The starting design is a helical minibinder of 90 residues. It lies with helices 1 and 4 against its target, a polymerase beta nucleotidyltransferase domain-containing protein from Ectothiorhodospiraceae.

Target: MILEMSDSPLATLLRTRLAEQDAVIAAYLFGSHARGEAGPDSDIDLAVLTTEPMSRSLLDPLARLEMDLSDTPGRRVDLVDLHSAPPDLVHRILRDGHLLLDRDPDRRAVFEVAARNAYFDVLPYLQEYRRGARSH

Starting binder: SRRRRRRWVNKHKERLRNDVQDLKRQSDDKDLLNEILEIIEDMNVDTIGEALERIIELLEKVLAKASPDRKDFSETIKELIERVKRLARQ

Backbone model:
Amino acid sequence: MILEMSDSPLATLLRTRLAEQDAVIAAYLFGSHARGEAGPDSDIDLAVLTTEPMSRSLLDPLARLEMDLSDTPGRRVDLVDLHSAPPDLVHRILRDGHLLLDRDPDRRAVFEVAARNAYFDVLPYLQEYRRGARSH
Amino acid sequence: SRRRRRRWVNKHKERLRNDVQDLKRQSDDKDLLNEILEIIEDMNVDTIGEALERIIELLEKVLAKASPDRKDFSETIKELIERVKRLARQ
């Protein structure tokens, strides 16, 4: 079990670079790195909560940060915008992810409530689809 | 890995498509931008390097044909060219 992810050189680098972006309210490390299962070639999965949704554009400042972080050989960073991620992915990130940065705990709490409500809204449909796929 | 590379390609196809479509909504001359959009839709993990180089060439032509008094349009194209050149090196 890895208990010191927040102090690792990787976590420190990510926290520092994300903190330079004023729009970032909160950020999470998730995926294989958060589970302690990362290999040398594993993607670094980051999720951000921003003051406004990221644009789906090469010109977005966080798209540039993603490019900058990915320039290091052997380091591929996938950055997820929590505003636009599917509710089931957001739910898993909030459940299992490691909080790297939290600039505004009150706004983060409001977001988490909204994300939980969005997940419960789709949960019956996810369960029905899975049952239907299984019976066919 | 190839799976990781494919995800990277698809993400940047979406970003680039949206940027070029936005330029197209701002442009009276849509022919070069439509050609760029076709290249974007056809590119894949095996062809993206050549595709990005061709897209850069076409964007430079769009920039060269832009009216001198369309400064915001020209600056957006210049920035987009720089970002695409950066992608081409990754």

Binder helix 1 runs from the target's Asp43, Arg76 and Asp78 to its Arg56–Leu59 loop. Helix 4 meets the same loop and the target's Arg64, Met67, Asp68 and Asp71. All structures and binding effects here come from computation, not experiment.

## Variant 1: N18E, D19W

Binder Asn18 hydrogen-bonds to the backbone of target Arg56, and Asp19 to target Ser57 and the Leu58 backbone. Compared with the starting design, the binder carrying both mutations shows a large loss of predicted affinity. No reliable pose emerges, perhaps because tryptophan cannot replace aspartate as a hydrogen-bond acceptor.

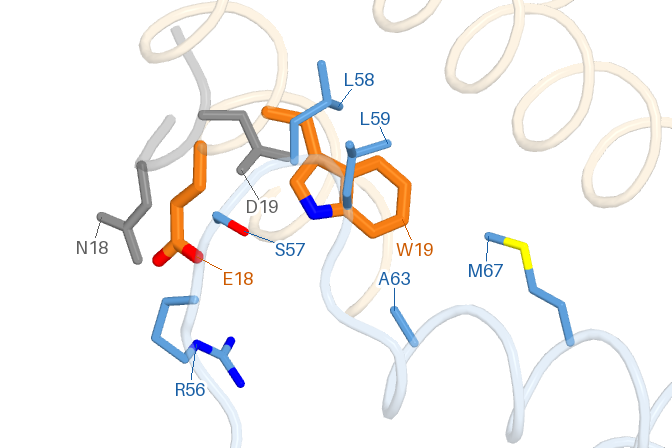
N18E and D19W near target Arg56, Ser57 and Leu58, with old side chains gray, new ones orange and target residues blue. These views use one predicted model apiece and draw its polar contacts as dashes; some don't hold up in repeat predictions, and the text doesn't count them.

## Variant 2: W8F, L16P

Binder Trp8 rests against target Arg76, and Leu16 against target Leu58. With these mutations in place, the design is predicted to bind far worse. Its placement is uncertain; proline probably distorts helix 1, though its effect is not isolated.

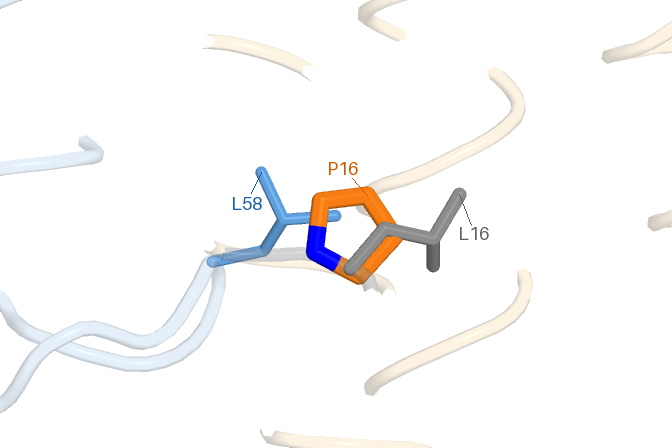
L16P beside target Leu58, overlaid on the earlier pose.

## Variant 3: N18F, D19F

Phenylalanines replace the binder's Asn18 and Asp19, which hydrogen-bond to the target loop. Modelled binding comes out much weaker than for the running best. There is no dependable complex, suggesting that aromatic bulk cannot substitute for those polar contacts.

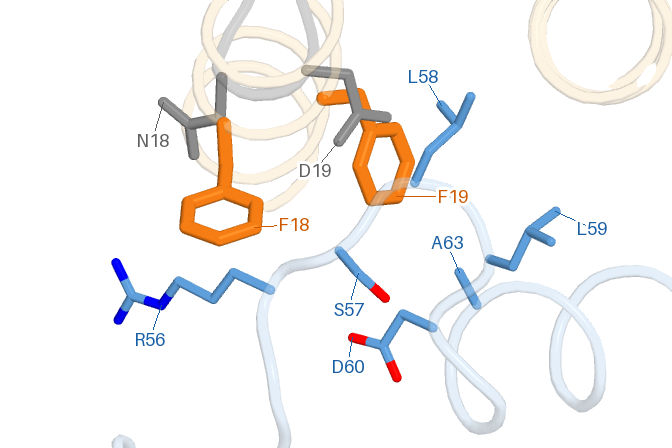
N18F and D19F near target Arg56, Ser57 and Leu58.

## Variant 4: E14Q, R15W, N18Y, D19L

Binder Glu14 forms a salt bridge with target Arg56, while Arg15 lies along the loop and pairs with target Glu66. Asn18 and Asp19 supply the loop hydrogen bonds. This variant's predicted engagement fades sharply. It finds no clear pose, possibly because so many polar contacts go at once.

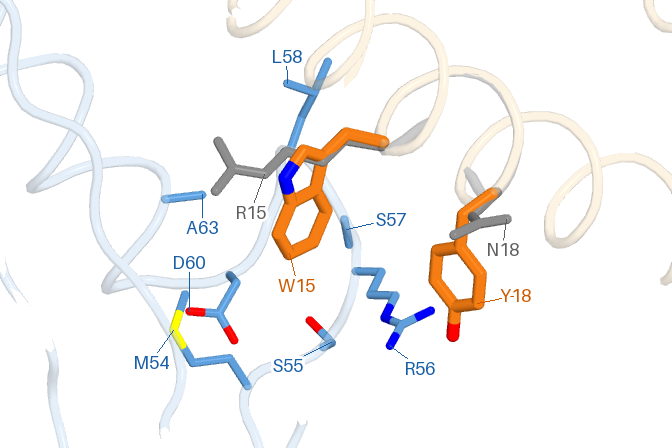
R15W and N18Y near target Arg56 and Leu58, overlaid on the earlier pose.

## Variant 5: H12N

Binder His12 only grazes target Leu58 and Met67. The H12N change seems to help predicted binding, and this becomes the running best. Asn12 itself just brushes Leu58, so its contacts do not explain the gain. Elsewhere, binder Arg4 gains a salt bridge with target Asp45, and Arg86 settles against target Met67.

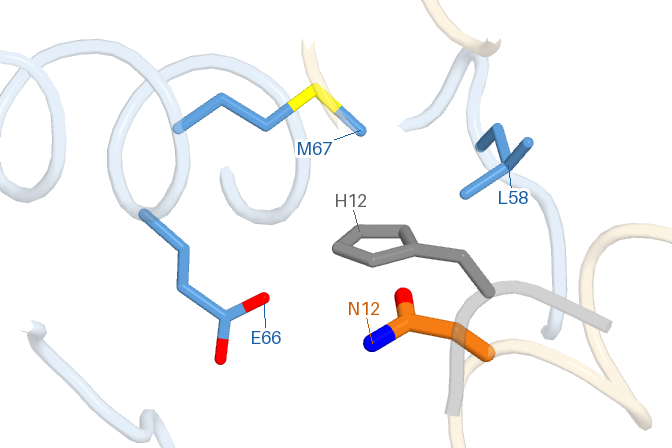
H12N with target Leu58, Glu66 and Met67.

## Variant 6: R15N, D19Y

Binder Arg15 contacts the target loop and Glu66, and Asp19 bonds to target Ser57 and Leu58. Relative to the running best, the variant shows a large drop in computed affinity. It cannot be placed confidently, which may reflect a lost hold on the loop.

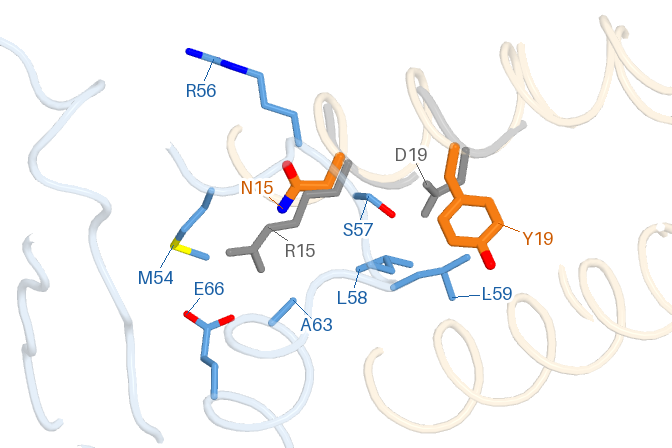
R15N and D19Y near target Ser57, Leu58 and Glu66, overlaid on the earlier pose.

## Variant 7: D31T

Asp31, in binder helix 2, makes no lasting target contact. With D31T in place, the design is expected to bind about the same. Thr31 is likewise off the interface, which probably explains the result, and is not kept.

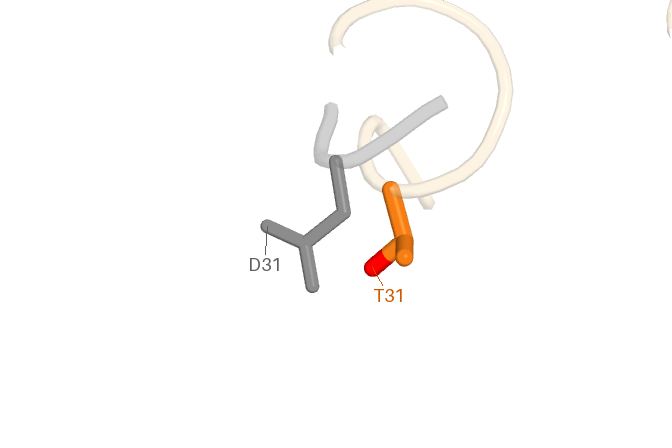
D31T, with no target residue close enough to draw.

## Variant 8: R15L, R17K, Q21V, R83M

Binder Arg15 touches the loop and target Glu66; Arg17 and Gln21 have no steady target partners. Arg83 bonds to the target's Leu58 backbone and lies against Leu58, Leu59, Met67 and the like-charged Arg64. With these mutations, predicted binding comes out about equal to the running best, which stays.

Leu15 retains the loop packing, Met83 contacts target Arg64 and Met67, and binder Glu82 pairs with Arg64. Reduced repulsion may offset the lost polar bonds.

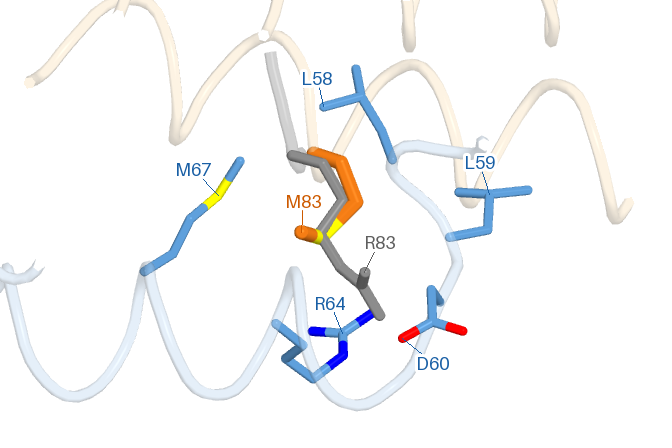
R83M with target Leu58, Arg64 and Met67.

## Variant 9: R7Y, K11F, R15Q, N18D

Binder Arg7, Lys11 and Arg15 form a salt-bridge network with target Glu66 and Asp78, while Asn18 bonds to the target's Arg56 backbone. The variant's modelled engagement falls steeply. No convincing pose remains; stripping positive charge from opposite an acidic patch is a plausible cause.

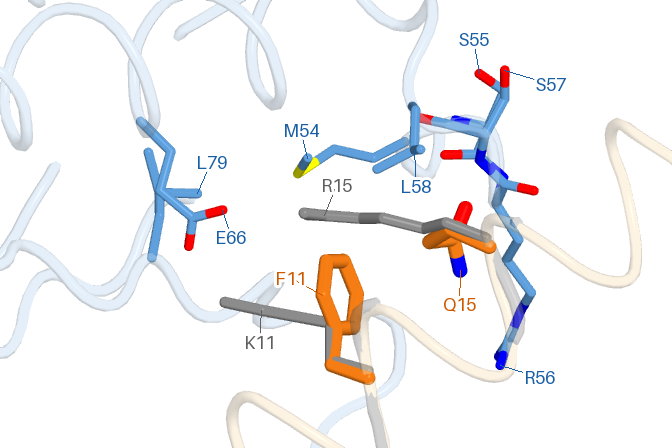
K11F and R15Q near target Arg56, Glu66 and Leu79, overlaid on the earlier pose.

## Variant 10: R83Q, R86K

Both binder arginines sit near target Arg64, with Arg83 bonding to the target's Leu58 backbone and Arg86 pairing with its Asp68 and Asp71. The change appears to help computed binding, and both mutations join the running best.

Gln83 keeps the backbone bond and Lys86 the Asp68 bridge. Binder Glu79 now pairs with target Arg64, and Arg89 with target Asp71. The likely benefit is less charge repulsion without releasing the loop.

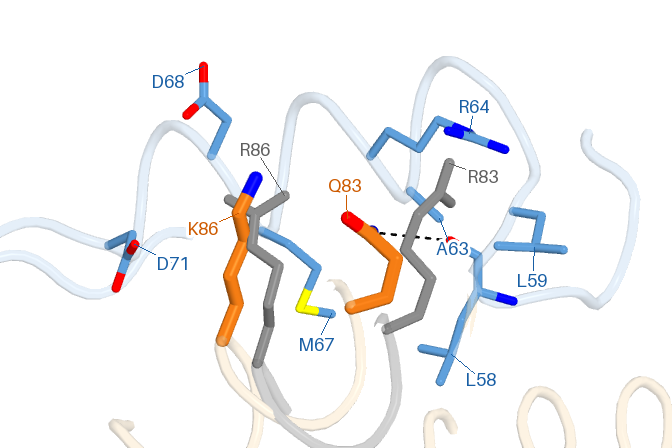
R83Q and R86K with target Leu58, Arg64, Asp68 and Asp71.

## Variant 11: N12M, D19L, E79K, L87M

Binder Asn12 skims the target, Asp19 bonds to the loop, Glu79 pairs with target Arg64, and Leu87 leans on target Met67. Against the running best, the variant shows a large predicted loss of affinity. Its pose is unresolved. Losing the Asp19 bonds and putting lysine near Arg64 could both contribute.

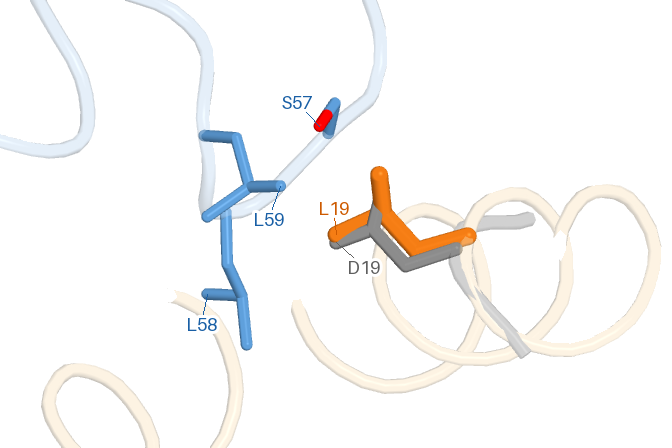
D19L beside target Ser57, Leu58 and Leu59, overlaid on the earlier pose.

## Variant 12: W8R, N12H, R15Y, K30P

In the running best, Trp8 and Lys30 lack steady target contacts, Asn12 grazes target Leu58 and Met67, and Arg15 spans the loop and target Glu66. With these mutations in place, the design is predicted to bind better. All four carry forward, undoing H12N.

Arg8 hydrogen-bonds to target Ser70 and the Val77 backbone. Tyr15 covers the loop and reaches target Ala63, His12 bonds to Glu66, and Pro30 stays off the interface. Histidine may suit position 12 now that Arg15 no longer engages Glu66, but no single mutation can be credited.

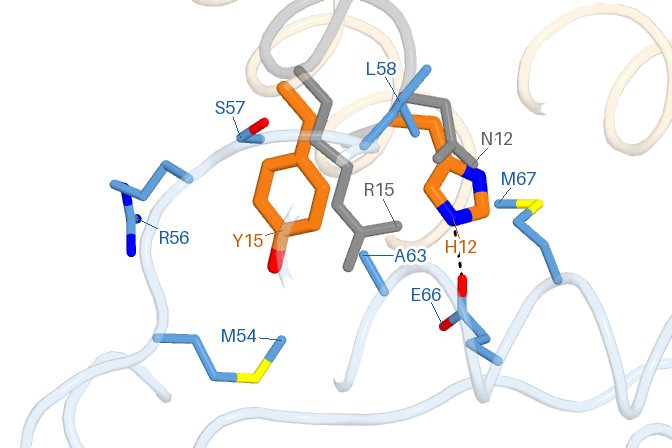
R15Y and N12H with target Leu58, Ala63, Glu66 and Met67.

## Variant 13: Q83R

Binder Gln83 bonds to the target's Leu58 backbone and nestles against Arg64 and Met67. With Q83R, modelled binding comes out weaker than for the running best. Arginine keeps those contacts but returns positive charge beside Arg64, supporting the repulsion explanation. Binder Lys11 also loses its bonds to target Asp78 and Leu79.

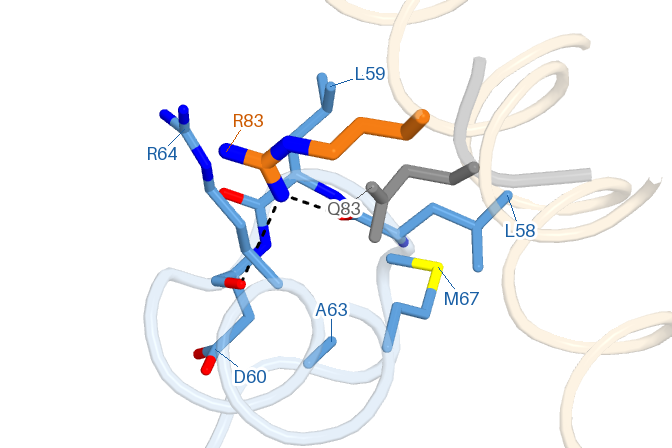
Q83R with target Leu58, Arg64 and Met67.

## Variant 14: R8Q, E79L, L87A, Q90E

Binder Arg8 and Gln90 both contact target Ser70 and Arg76, Glu79 pairs with target Arg64, and Leu87 touches target Met67. This variant's engagement is predicted to fade. All four new residues make only glancing contact, and binder His12 loses its Glu66 bond, so the cost may be cumulative.

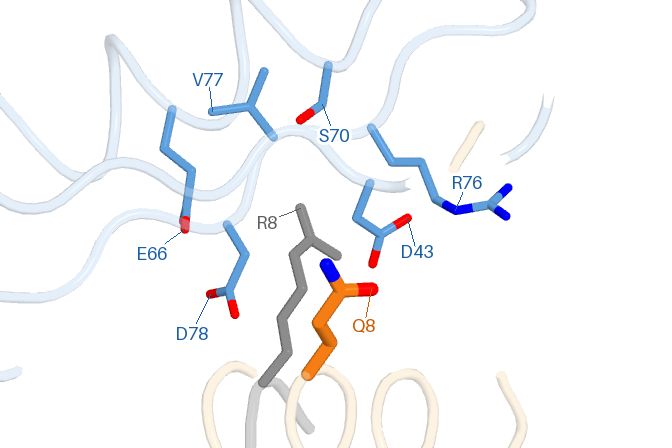
R8Q with target Ser70, Arg76, Val77 and Asp78.

## Variant 15: K11L, E14M, L80I, Q83I

Binder Lys11 bonds to target Glu66, Asp78 and the Leu79 backbone. Glu14 pairs with target Arg56, while Leu80 and Gln83 hold target Leu58. The change seems to hurt predicted binding badly. Leu11 loses steady contact, and the other three offer only packing, suggesting that hydrophobic contact cannot replace these polar bonds.

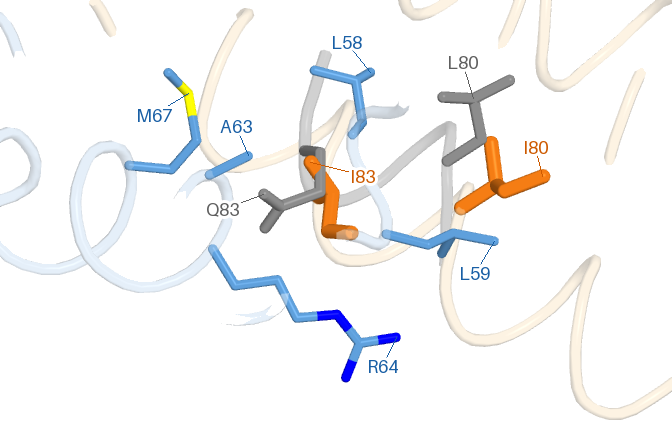
Q83I and L80I with target Leu58, Leu59 and Arg64.

## Variant 16: R8I

Binder Arg8 bonds to target Ser70 and Val77 and lies against Arg76 and Asp78. Compared with the running best, the R8I binder shows essentially no change in predicted affinity, and is not kept. Ile8 rests on Asp78, and binder Arg3 gains a bridge to target Asp88. Relief from Arg76 repulsion may balance the lost hydrogen bonds.

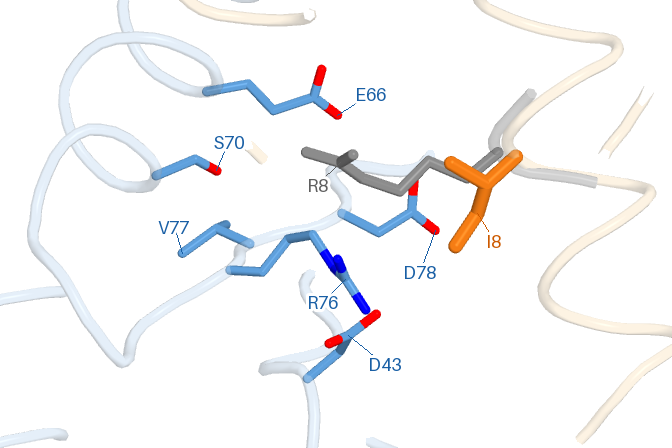
R8I with target Ser70, Arg76 and Asp78.

## The overall best and what the target favors

Variant 12 is the overall best, predicted to bind far better than the start. It differs by W8R, R15Y, K30P, R83Q and R86K.

Final binder: SRRRRRRRVNKHKEYLRNDVQDLKRQSDDPDLLNEILEIIEDMNVDTIGEALERIIELLEKVLAKASPDRKDFSETIKELIEQVKKLARQ

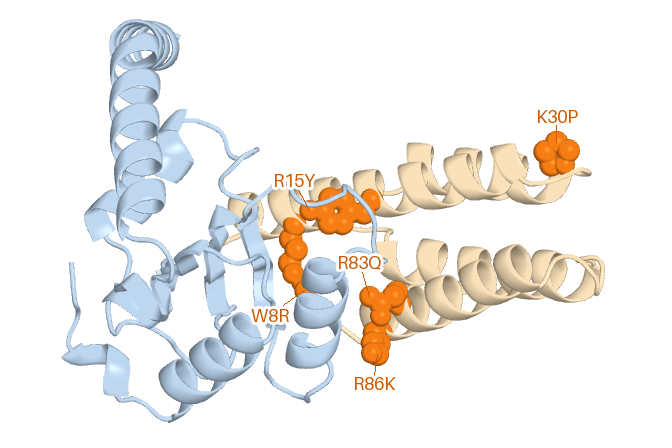
The final complex, with the target pale blue, the binder pale orange and side chains that differ from the start as orange spheres.

On binder helix 1, the predictions favor short hydrogen-bonding residues, Asn18 and Asp19, at the target's Arg56–Leu58 stretch, Glu14 opposite its Arg56, and a positive Lys11 between its Glu66 and Asp78. Every variant altering these fares far worse, although none is mutated alone. Position 15 appears to need a side chain that packs along the loop, such as tyrosine, while position 8 accepts arginine or isoleucine.

Binder Leu16, Leu80 and Leu87 provide hydrophobic cover for target Leu58 and Met67. On helix 4, the predictions favor neutral, hydrogen-bonding Gln83 and acidic Glu79 near target Arg64, with basic residues at 86 and 89 facing target Asp68 and Asp71. They argue against positive charge at 83, proline within helix 1, and trading the polar anchors for hydrophobic bulk.